# Designing a minibinder for an Aeromicrobium GIY-YIG domain-containing protein

Target sequence: MLIGAYGTHWDRDVYEWNRVARRQLLGERYGEVVDFSAARGIYVLHRGPEIYYVGLTIEYGRMSGRLSDHAKPTSRHSGNWDAFSWFSFDGPGEHVDPPGFTEVDDDWDHYDLTIAGAAKGLEAILIEILAPSGNRRVEKHGDAERWDQVHTFDWSNKADRRPRG

Starting binder sequence: SIVATEVATVRSPNYLIKILVEEDEDGNLTITLYIRILNDDGTYTYKKHLLQPPDNPDPEEITEEEFLAVN

A model of the two together, with the target as the first chain:
Amino acid sequence: MLIGAYGTHWDRDVYEWNRVARRQLLGERYGEVVDFSAARGIYVLHRGPEIYYVGLTIEYGRMSGRLSDHAKPTSRHSGNWDAFSWFSFDGPGEHVDPPGFTEVDDDWDHYDLTIAGAAKGLEAILIEILAPSGNRRVEKHGDAERWDQVHTFDWSNKADRRPRG
Amino acid sequence: SIVATEVATVRSPNYLIKILVEEDEDGNLTITLYIRILNDDGTYTYKKHLLQPPDNPDPEEITEEEFLAVN
Repeated sequence: MLIGAYGTHWDRDVYEWNRVARRQLLGERYGEVVDFSAARGIYVLHRGPEIYYVGLTIEYGRMSGRLSDHAKPTSRHSGNWDAFSWFSFDGPGEHVDPPGFTEVDDDWDHYDLTIAGAAKGLEAILIEILAPSGNRRVEKHGDAERWDQVHTFDWSNKADRRPRG
Repeated sequence: SIVATEVATVRSPNYLIKILVEEDEDGNLTITLYIRILNDDGTYTYKKHLLQPPDNPDPEEITEEEFLAVN
């Protein structure tokens, strides 16, 4: 299984990308909140309905840090995307009670990628993001779960303010 | 030197995408997307997009011949 968790068409403008504490990629599913900022995996930058850019992040900043690089005013990409999708190789890690957040499982040892597995995983990702807009039913990635974007941090004590641009 | 390859294909109304995954002698994987885009005027644009962390190069425009050669 290539993908452990994912989110599709999350809004870029939710985050203050130049501040680590204001770019937490919080996902919600059935009342559970997980911080996917440290995810390793694939991201897709959207420009309206178009696929603008596809990237892979494994090290050095992980998912949130890499998206921040693309959001910097000096980035050649910065003016060209308004939303993003992310596909994490790992699912949620060990549960953390408030005021913290559960983070992604950082155990690389359960992961072994073959060329057939990579091809099939990317096929499933692209099928997912090319599905018609407005379709709430999305194709599944095996057992991987789709997470909804948290726009505020209302249940997180000091972090319940919406990030500013 | 490439010792193994795999190709998968994804089709939608506006996109035909070939996913090329290659393995070298050391077991490193290289992933390249070959993308055919249907333009508004009915013509196609073809692009090649190498997925290479951390800097992931920009997509580059390619010919129809290069796109068709991926199999």

All structures and outcomes here are computed predictions, and none has been tested by experiment.

## The binder's strands

Binder Leu33, in the third strand, rests against target Val54. What does Leu33Ala do to the starting design?

Result: The mutation is computed to be strongly unfavorable. Alanine makes no steady target contact, and binder Glu6 loses target Ala116. A lone methyl group probably leaves a gap where leucine supplied hydrophobic packing. The starting sequence remains the working design.

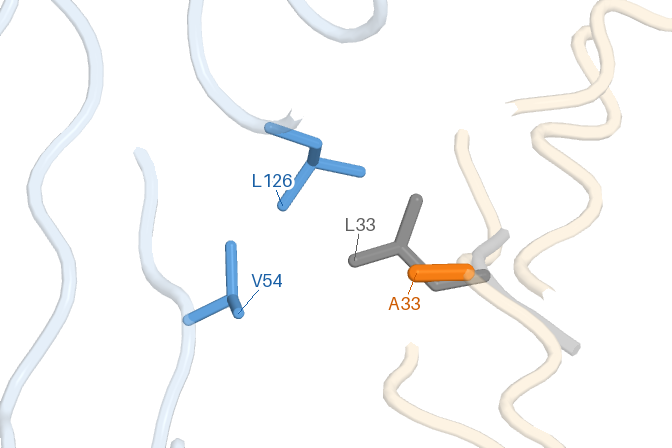
Leu33Ala is shown near target Val54 and Leu126, with the old side chain gray, the new one orange and target residues blue. Only one of the repeated predictions is pictured each time, with dashes for its possible hydrogen bonds; the text goes by what most predictions agree on, which may be fewer bonds.

Binder Glu23, in the second strand, touches target Ile115. How does Glu23Thr fare?

Result: It is expected to reduce affinity and is dropped. Threonine still touches Ile115, so the contacts do not explain the loss.

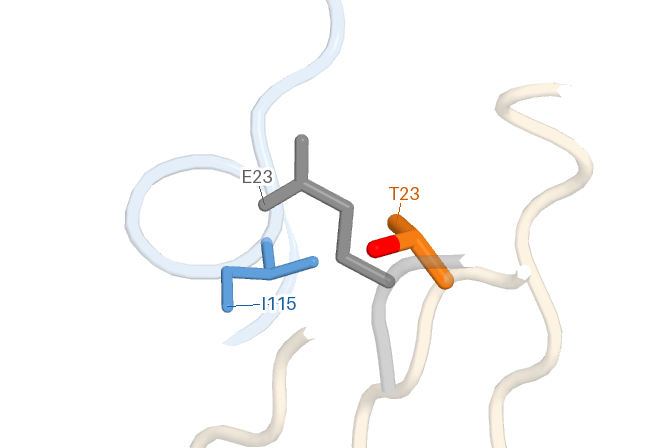
Glu23Thr is shown with target Ile115.

In the first strand, binder Ala4 only grazes target Ile115. What follows from Ala4Val?

Result: This candidate is computed to be unfavorable and is set aside. Valine packs against Ile115, but binder Glu6 loses target Ala116. The added bulk may shift how the strand lies on the helix.

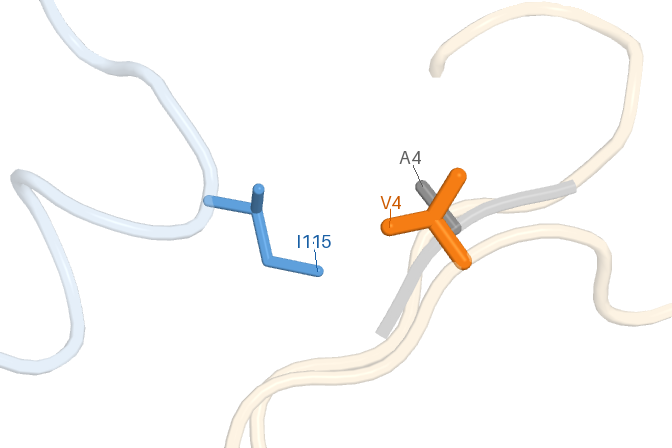
Ala4Val is shown beside target Ile115.

Binder Ile19, in the second strand, lies against Leu122, Glu123 and Leu126 of the target helix. What is the effect of Ile19Leu?

Result: A large reduction in affinity is expected, so isoleucine stays. Leucine keeps the same partners, and binder Leu51 gains target Gly55. However, binder Val21 loses target Ala118, and binder His49 loses its hydrogen bond to the target Val54 backbone. Since the two isomers differ in where they branch, this site probably demands a precise shape.

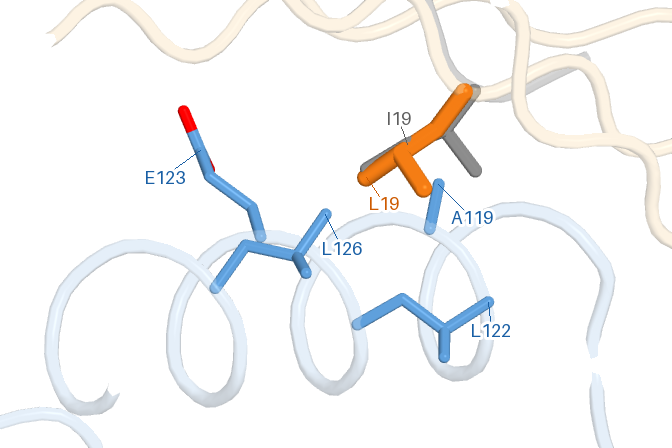
Ile19Leu is shown among target Ala119, Leu122, Glu123 and Leu126.

## The binder's loop and the sheet facing the target helix

Binder Lys47, in the fourth strand, has no steady target partner, while the loop backbone at binder Pro54 hydrogen-bonds to target Arg66. What happens with Lys47Arg and Pro54Val together?

Result: The pair is computed to be about neutral and is not kept. The new arginine finds no steady partner either. Valine touches target Tyr60 in place of the Arg66 bond, and binder Asp58 loses its hydrogen bond to target His77. Gains and losses may cancel.

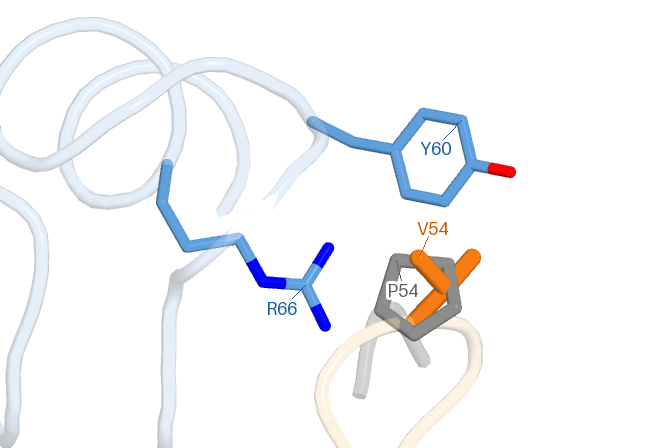
Pro54Val is shown with target Tyr60 and Arg66.

How does Ile19Phe fare, at the binder position covering target Leu122, Glu123 and Leu126?

Result: It is computed to be highly unfavorable and is discarded. No reliable bound arrangement emerges, so its contacts cannot be described. As with leucine, a shape mismatch is plausible, here compounded by a bulky ring.

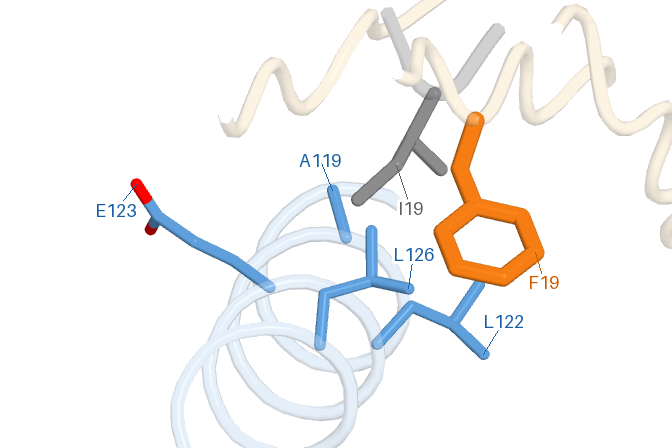
Ile19Phe is shown with target Ala119, Leu122, Glu123 and Leu126.

Binder Leu29, in the third strand, leans on target Ile115. Does Leu29Ile make a difference?

Result: Expected affinity is essentially unchanged, and the working design keeps leucine. Isoleucine reaches target Leu113 and Thr114 as well as Ile115. This site seems to accept either shape, with no benefit from the extra neighbors.

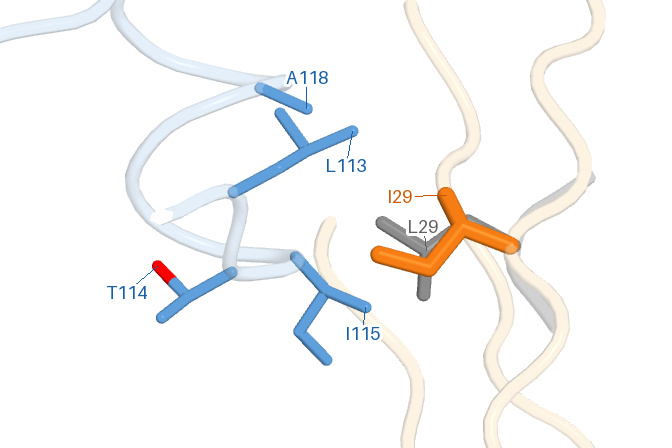
Leu29Ile is shown near target Leu113, Thr114, Ile115 and Ala118.

Binder Val10, in the first strand, meets target Glu123, Leu126 and Ile127. What comes of Val10Met?

Result: The mutation is expected to reduce affinity and is not adopted. Methionine keeps Leu126 and Ile127 but trades Glu123 for target Leu130. Compact valine, whose branching suits a strand, probably fits better than a long, flexible chain.

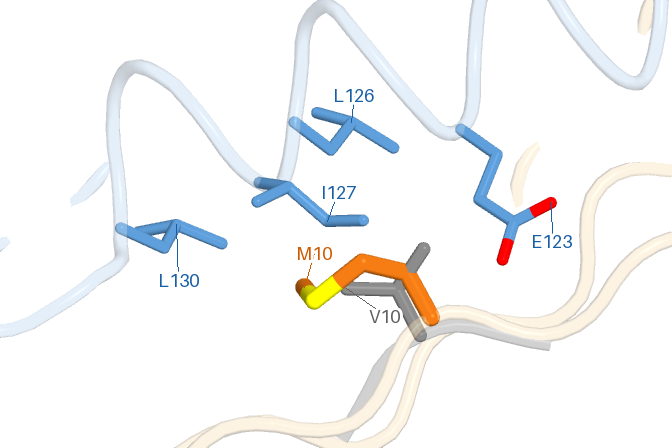
Val10Met is shown with target Glu123, Leu126, Ile127 and Leu130.

Binder Ile17, in the second strand, contacts target Leu126. What does Ile17Tyr do?

Result: The computed effect is strongly unfavorable, so isoleucine remains. Tyrosine touches target Leu126 and Leu130, and binder Gln52 gains target Leu56. Meanwhile, binder Tyr15 loses both Leu130 and its hydrogen bond to the target Ile51 backbone, and binder Ile31 loses target Leu122. The ring appears to crowd out its neighbors.

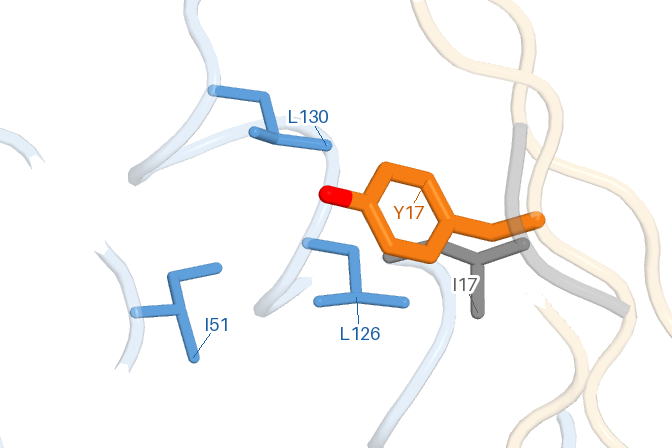
Ile17Tyr is shown near target Ile51, Leu126 and Leu130.

Binder Glu6, in the first strand, lies across target Ile115, Ala116 and Ala119. How does Glu6Gly compare?

Result: Glycine is computed to be unfavorable and is not kept. It scarcely reaches Ile115. Binder Leu29 gains target Thr114, but binder Asp58 loses its packing with target Arg76 and its hydrogen bond to target His77. Glutamate's carbon chain probably provides useful cover for the helix.

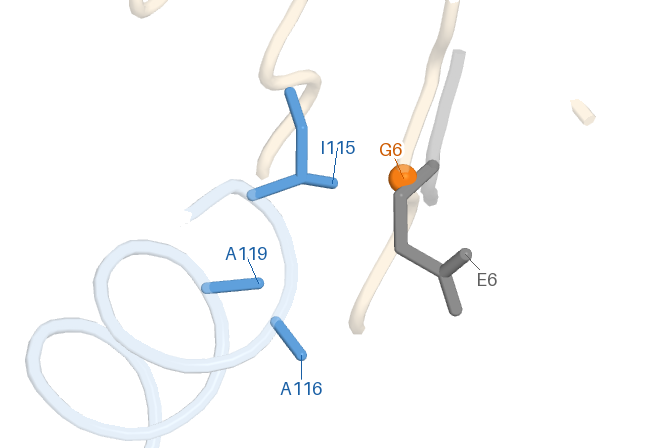
Glu6Gly is shown with target Ile115, Ala116 and Ala119.

What about Glu6Thr, replacing the same binder glutamate over target Ile115, Ala116 and Ala119?

Result: Reduced affinity is expected here too, and glutamate stays. Threonine retains only Ile115. Both replacements are shorter than glutamate, which suggests that reach matters.

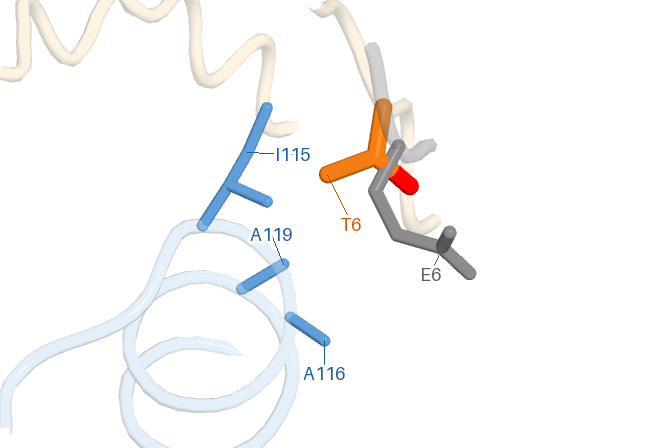
Glu6Thr is shown beside target Ile115, Ala116 and Ala119.

## The edges of the sheet and the loop along the target strand

Binder Ile17 touches target Leu126, and binder Pro53, in the loop, touches target Leu56. What do Ile17Val and Pro53Leu do in combination?

Result: Together they are computed to be roughly neutral, and neither is carried forward. Valine keeps Leu126, while the new leucine spans target Leu56 and Ile58. Binder Asp55 gains a salt bridge with target Arg66, and binder Asn56 a hydrogen bond to the target Val54 backbone. Position 17 seems to tolerate a smaller aliphatic residue, though one mutation could mask the other.

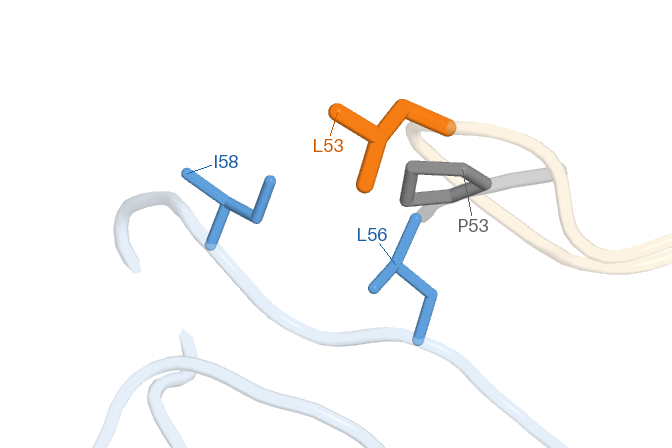
Pro53Leu is shown with target Leu56 and Ile58.

In the loop, binder Pro57 brushes target Tyr53. What is the outcome of Pro57Ser?

Result: Little change in affinity is expected, so the working design stands. Serine is equally peripheral, and binder Asp58 stops packing against target Arg76. Proline's rigidity appears dispensable here.

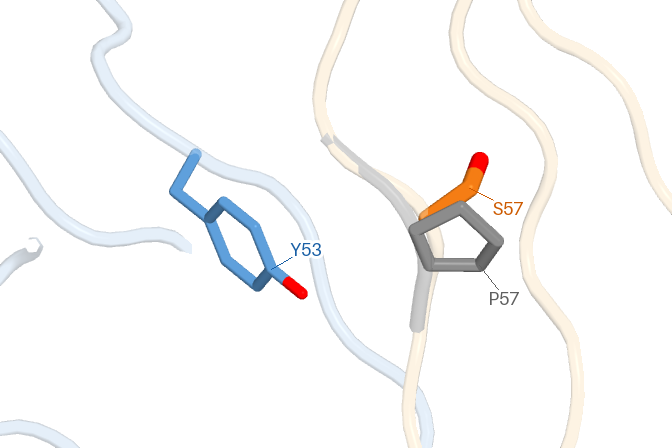
Pro57Ser is shown next to target Tyr53.

Binder Tyr15, in the second strand, hydrogen-bonds to the target Ile51 backbone and rests on target Leu130. How does Tyr15Ile fare?

Result: It is computed to be about even with the working design, which keeps tyrosine. Isoleucine lacks the hydrogen bond and only skims Leu130. The contacts do not explain why these losses cost so little.

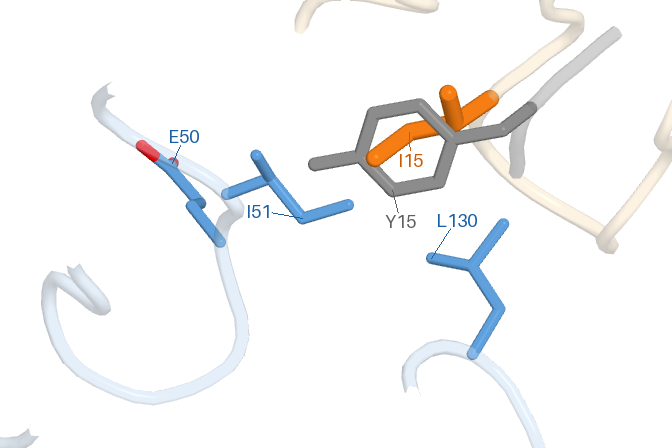
Tyr15Ile is shown near target Glu50, Ile51 and Leu130.

Binder Ala8, in the first strand, sits on target Ala119 and Glu123, while binder Pro57 grazes target Tyr53. What follows from Ala8Gly with Pro57Ile?

Result: Expected affinity stays about level, and neither mutation is kept. Both new residues make only marginal contact. The backbone of binder Thr9 gains a hydrogen bond to Glu123, while binder Asn56 loses target Gly55 and its bond to the target Leu56 backbone. These changes may offset each other.

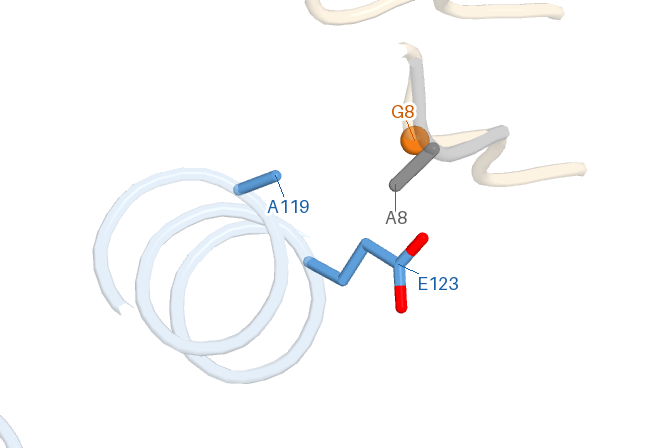
Ala8Gly is shown with target Ala119 and Glu123.

Binder Asn56, in the loop, packs against target Tyr53 and Gly55. Its backbone hydrogen-bonds to Tyr53, and its side chain to the target Leu56 backbone. What does Asn56Gln do?

Result: The mutation is expected to enhance affinity and enters the working design. Glutamine packs against Tyr53 and hydrogen-bonds to both that residue and the target Val54 backbone. The extra methylene probably places the amide better along the target strand.

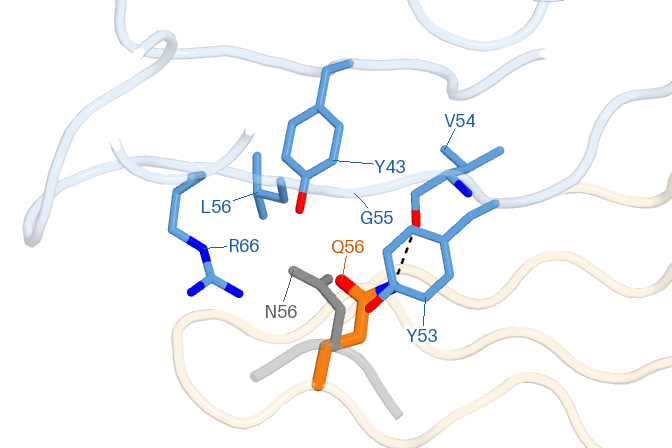
Asn56Gln is shown among target Tyr43, Tyr53, Val54, Gly55, Leu56 and Arg66.

Binder Tyr15 contacts target Leu130 and the target Ile51 backbone, and the backbone of binder Pro54 bonds to target Arg66. How do Tyr15His and Pro54Glu fare together?

Result: This candidate is computed to be favorable and becomes the working design. Histidine keeps the Ile51 hydrogen bond and packs against target Glu50, Ile51 and Leu130. The new glutamate touches target Tyr60 instead of bonding to Arg66. Binder Ile37 now meets Glu50, and binder Lys47 forms a salt bridge with it, though close to the like charge of target Arg47. Binder Glu6 loses target Ala116. A closer fit around Glu50 may explain the gain, but neither mutation can be credited alone.

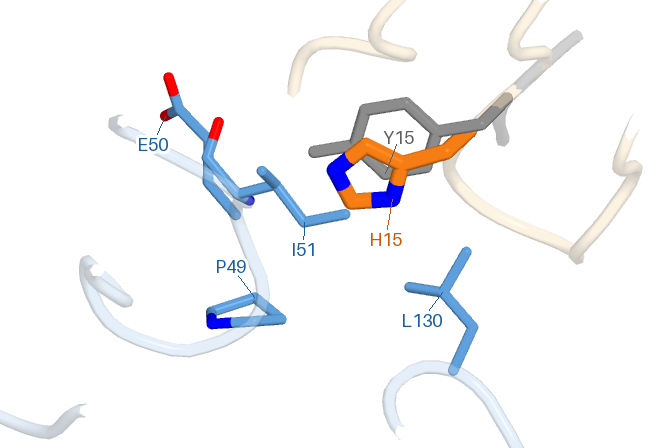
Tyr15His is shown with target Pro49, Glu50, Ile51 and Leu130.

Binder Ser12, in the first strand, touches target Leu130. What is the effect of Ser12Arg?

Result: Arginine is expected to reduce affinity and is dropped. It packs against target Ile127 and Leu130 and hydrogen-bonds to the Ile127 backbone, while binder Glu6 regains target Ala116. The contacts do not account for the loss, although confining a long, charged chain beside hydrophobic residues may be costly.

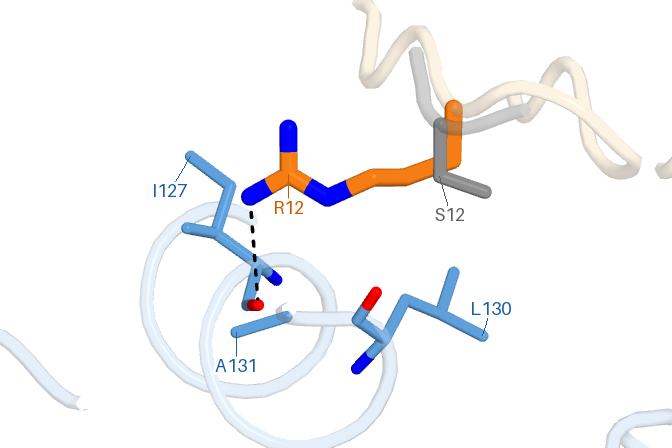
Ser12Arg is shown near target Ile127, Leu130 and Ala131.

Binder His49, in the fourth strand, lies against target Tyr53 and Val54 and hydrogen-bonds to the Val54 backbone. What comes of His49Asn?

Result: The computed effect is favorable, and the working design takes this mutation. Asparagine keeps both interactions with Val54 but leaves Tyr53. Binder Lys47 gains hydrogen bonds to the backbones of target Ile51 and Tyr52 and is no longer close to target Arg47. The smaller amide may let the lysine settle against the target strand.

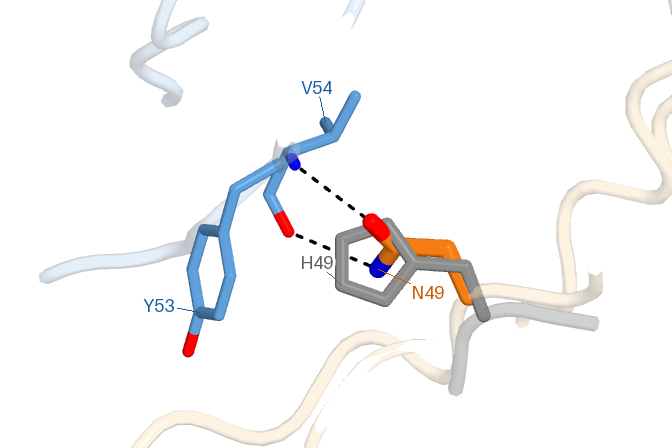
His49Asn is shown with target Tyr53 and Val54.

## The whole interface

The best design carries Tyr15His, His49Asn, Pro54Glu and Asn56Gln. It is computed to be far more favorable than the start, with a confidently predicted interface.

Final binder sequence: SIVATEVATVRSPNHLIKILVEEDEDGNLTITLYIRILNDDGTYTYKKNLLQPEDQPDPEEITEEEFLAVN

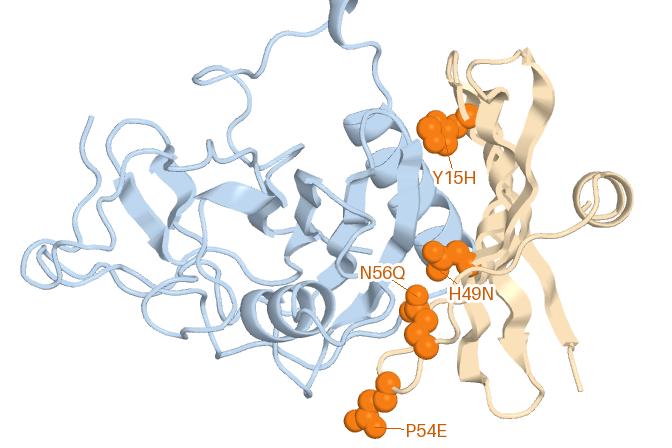
The final complex is shown with the target pale blue, the binder pale orange and side chains that differ from the start as orange spheres.

Against the target helix from Ile115 to Leu130, the predictions favor closely fitted aliphatic side chains: binder Val10, Ile17 and above all Ile19, with either leucine or isoleucine at 29. They also favor keeping binder Glu6 and Glu23, and the small Ala4 and Ser12.

Along the target stretch from Glu50 to Val54, they favor binder Leu33 as a hydrophobic partner for Val54, together with polar groups that reach the target backbone. Binder Asn49 and Gln56 offer amides to Val54, while binder Lys47 bonds to Ile51 and Tyr52 and pairs with Glu50. Binder His15 also bonds to Ile51, though it is supported only in combination with Pro54Glu. Binder position 57 appears permissive.

The predictions argue against rings at binder positions 17 and 19, leucine at 19, shortening at 6 or 33, and the larger residues tried at 4, 10 and 12. Against this target, they favor a good fit and well-placed hydrogen bonds over simply touching more residues.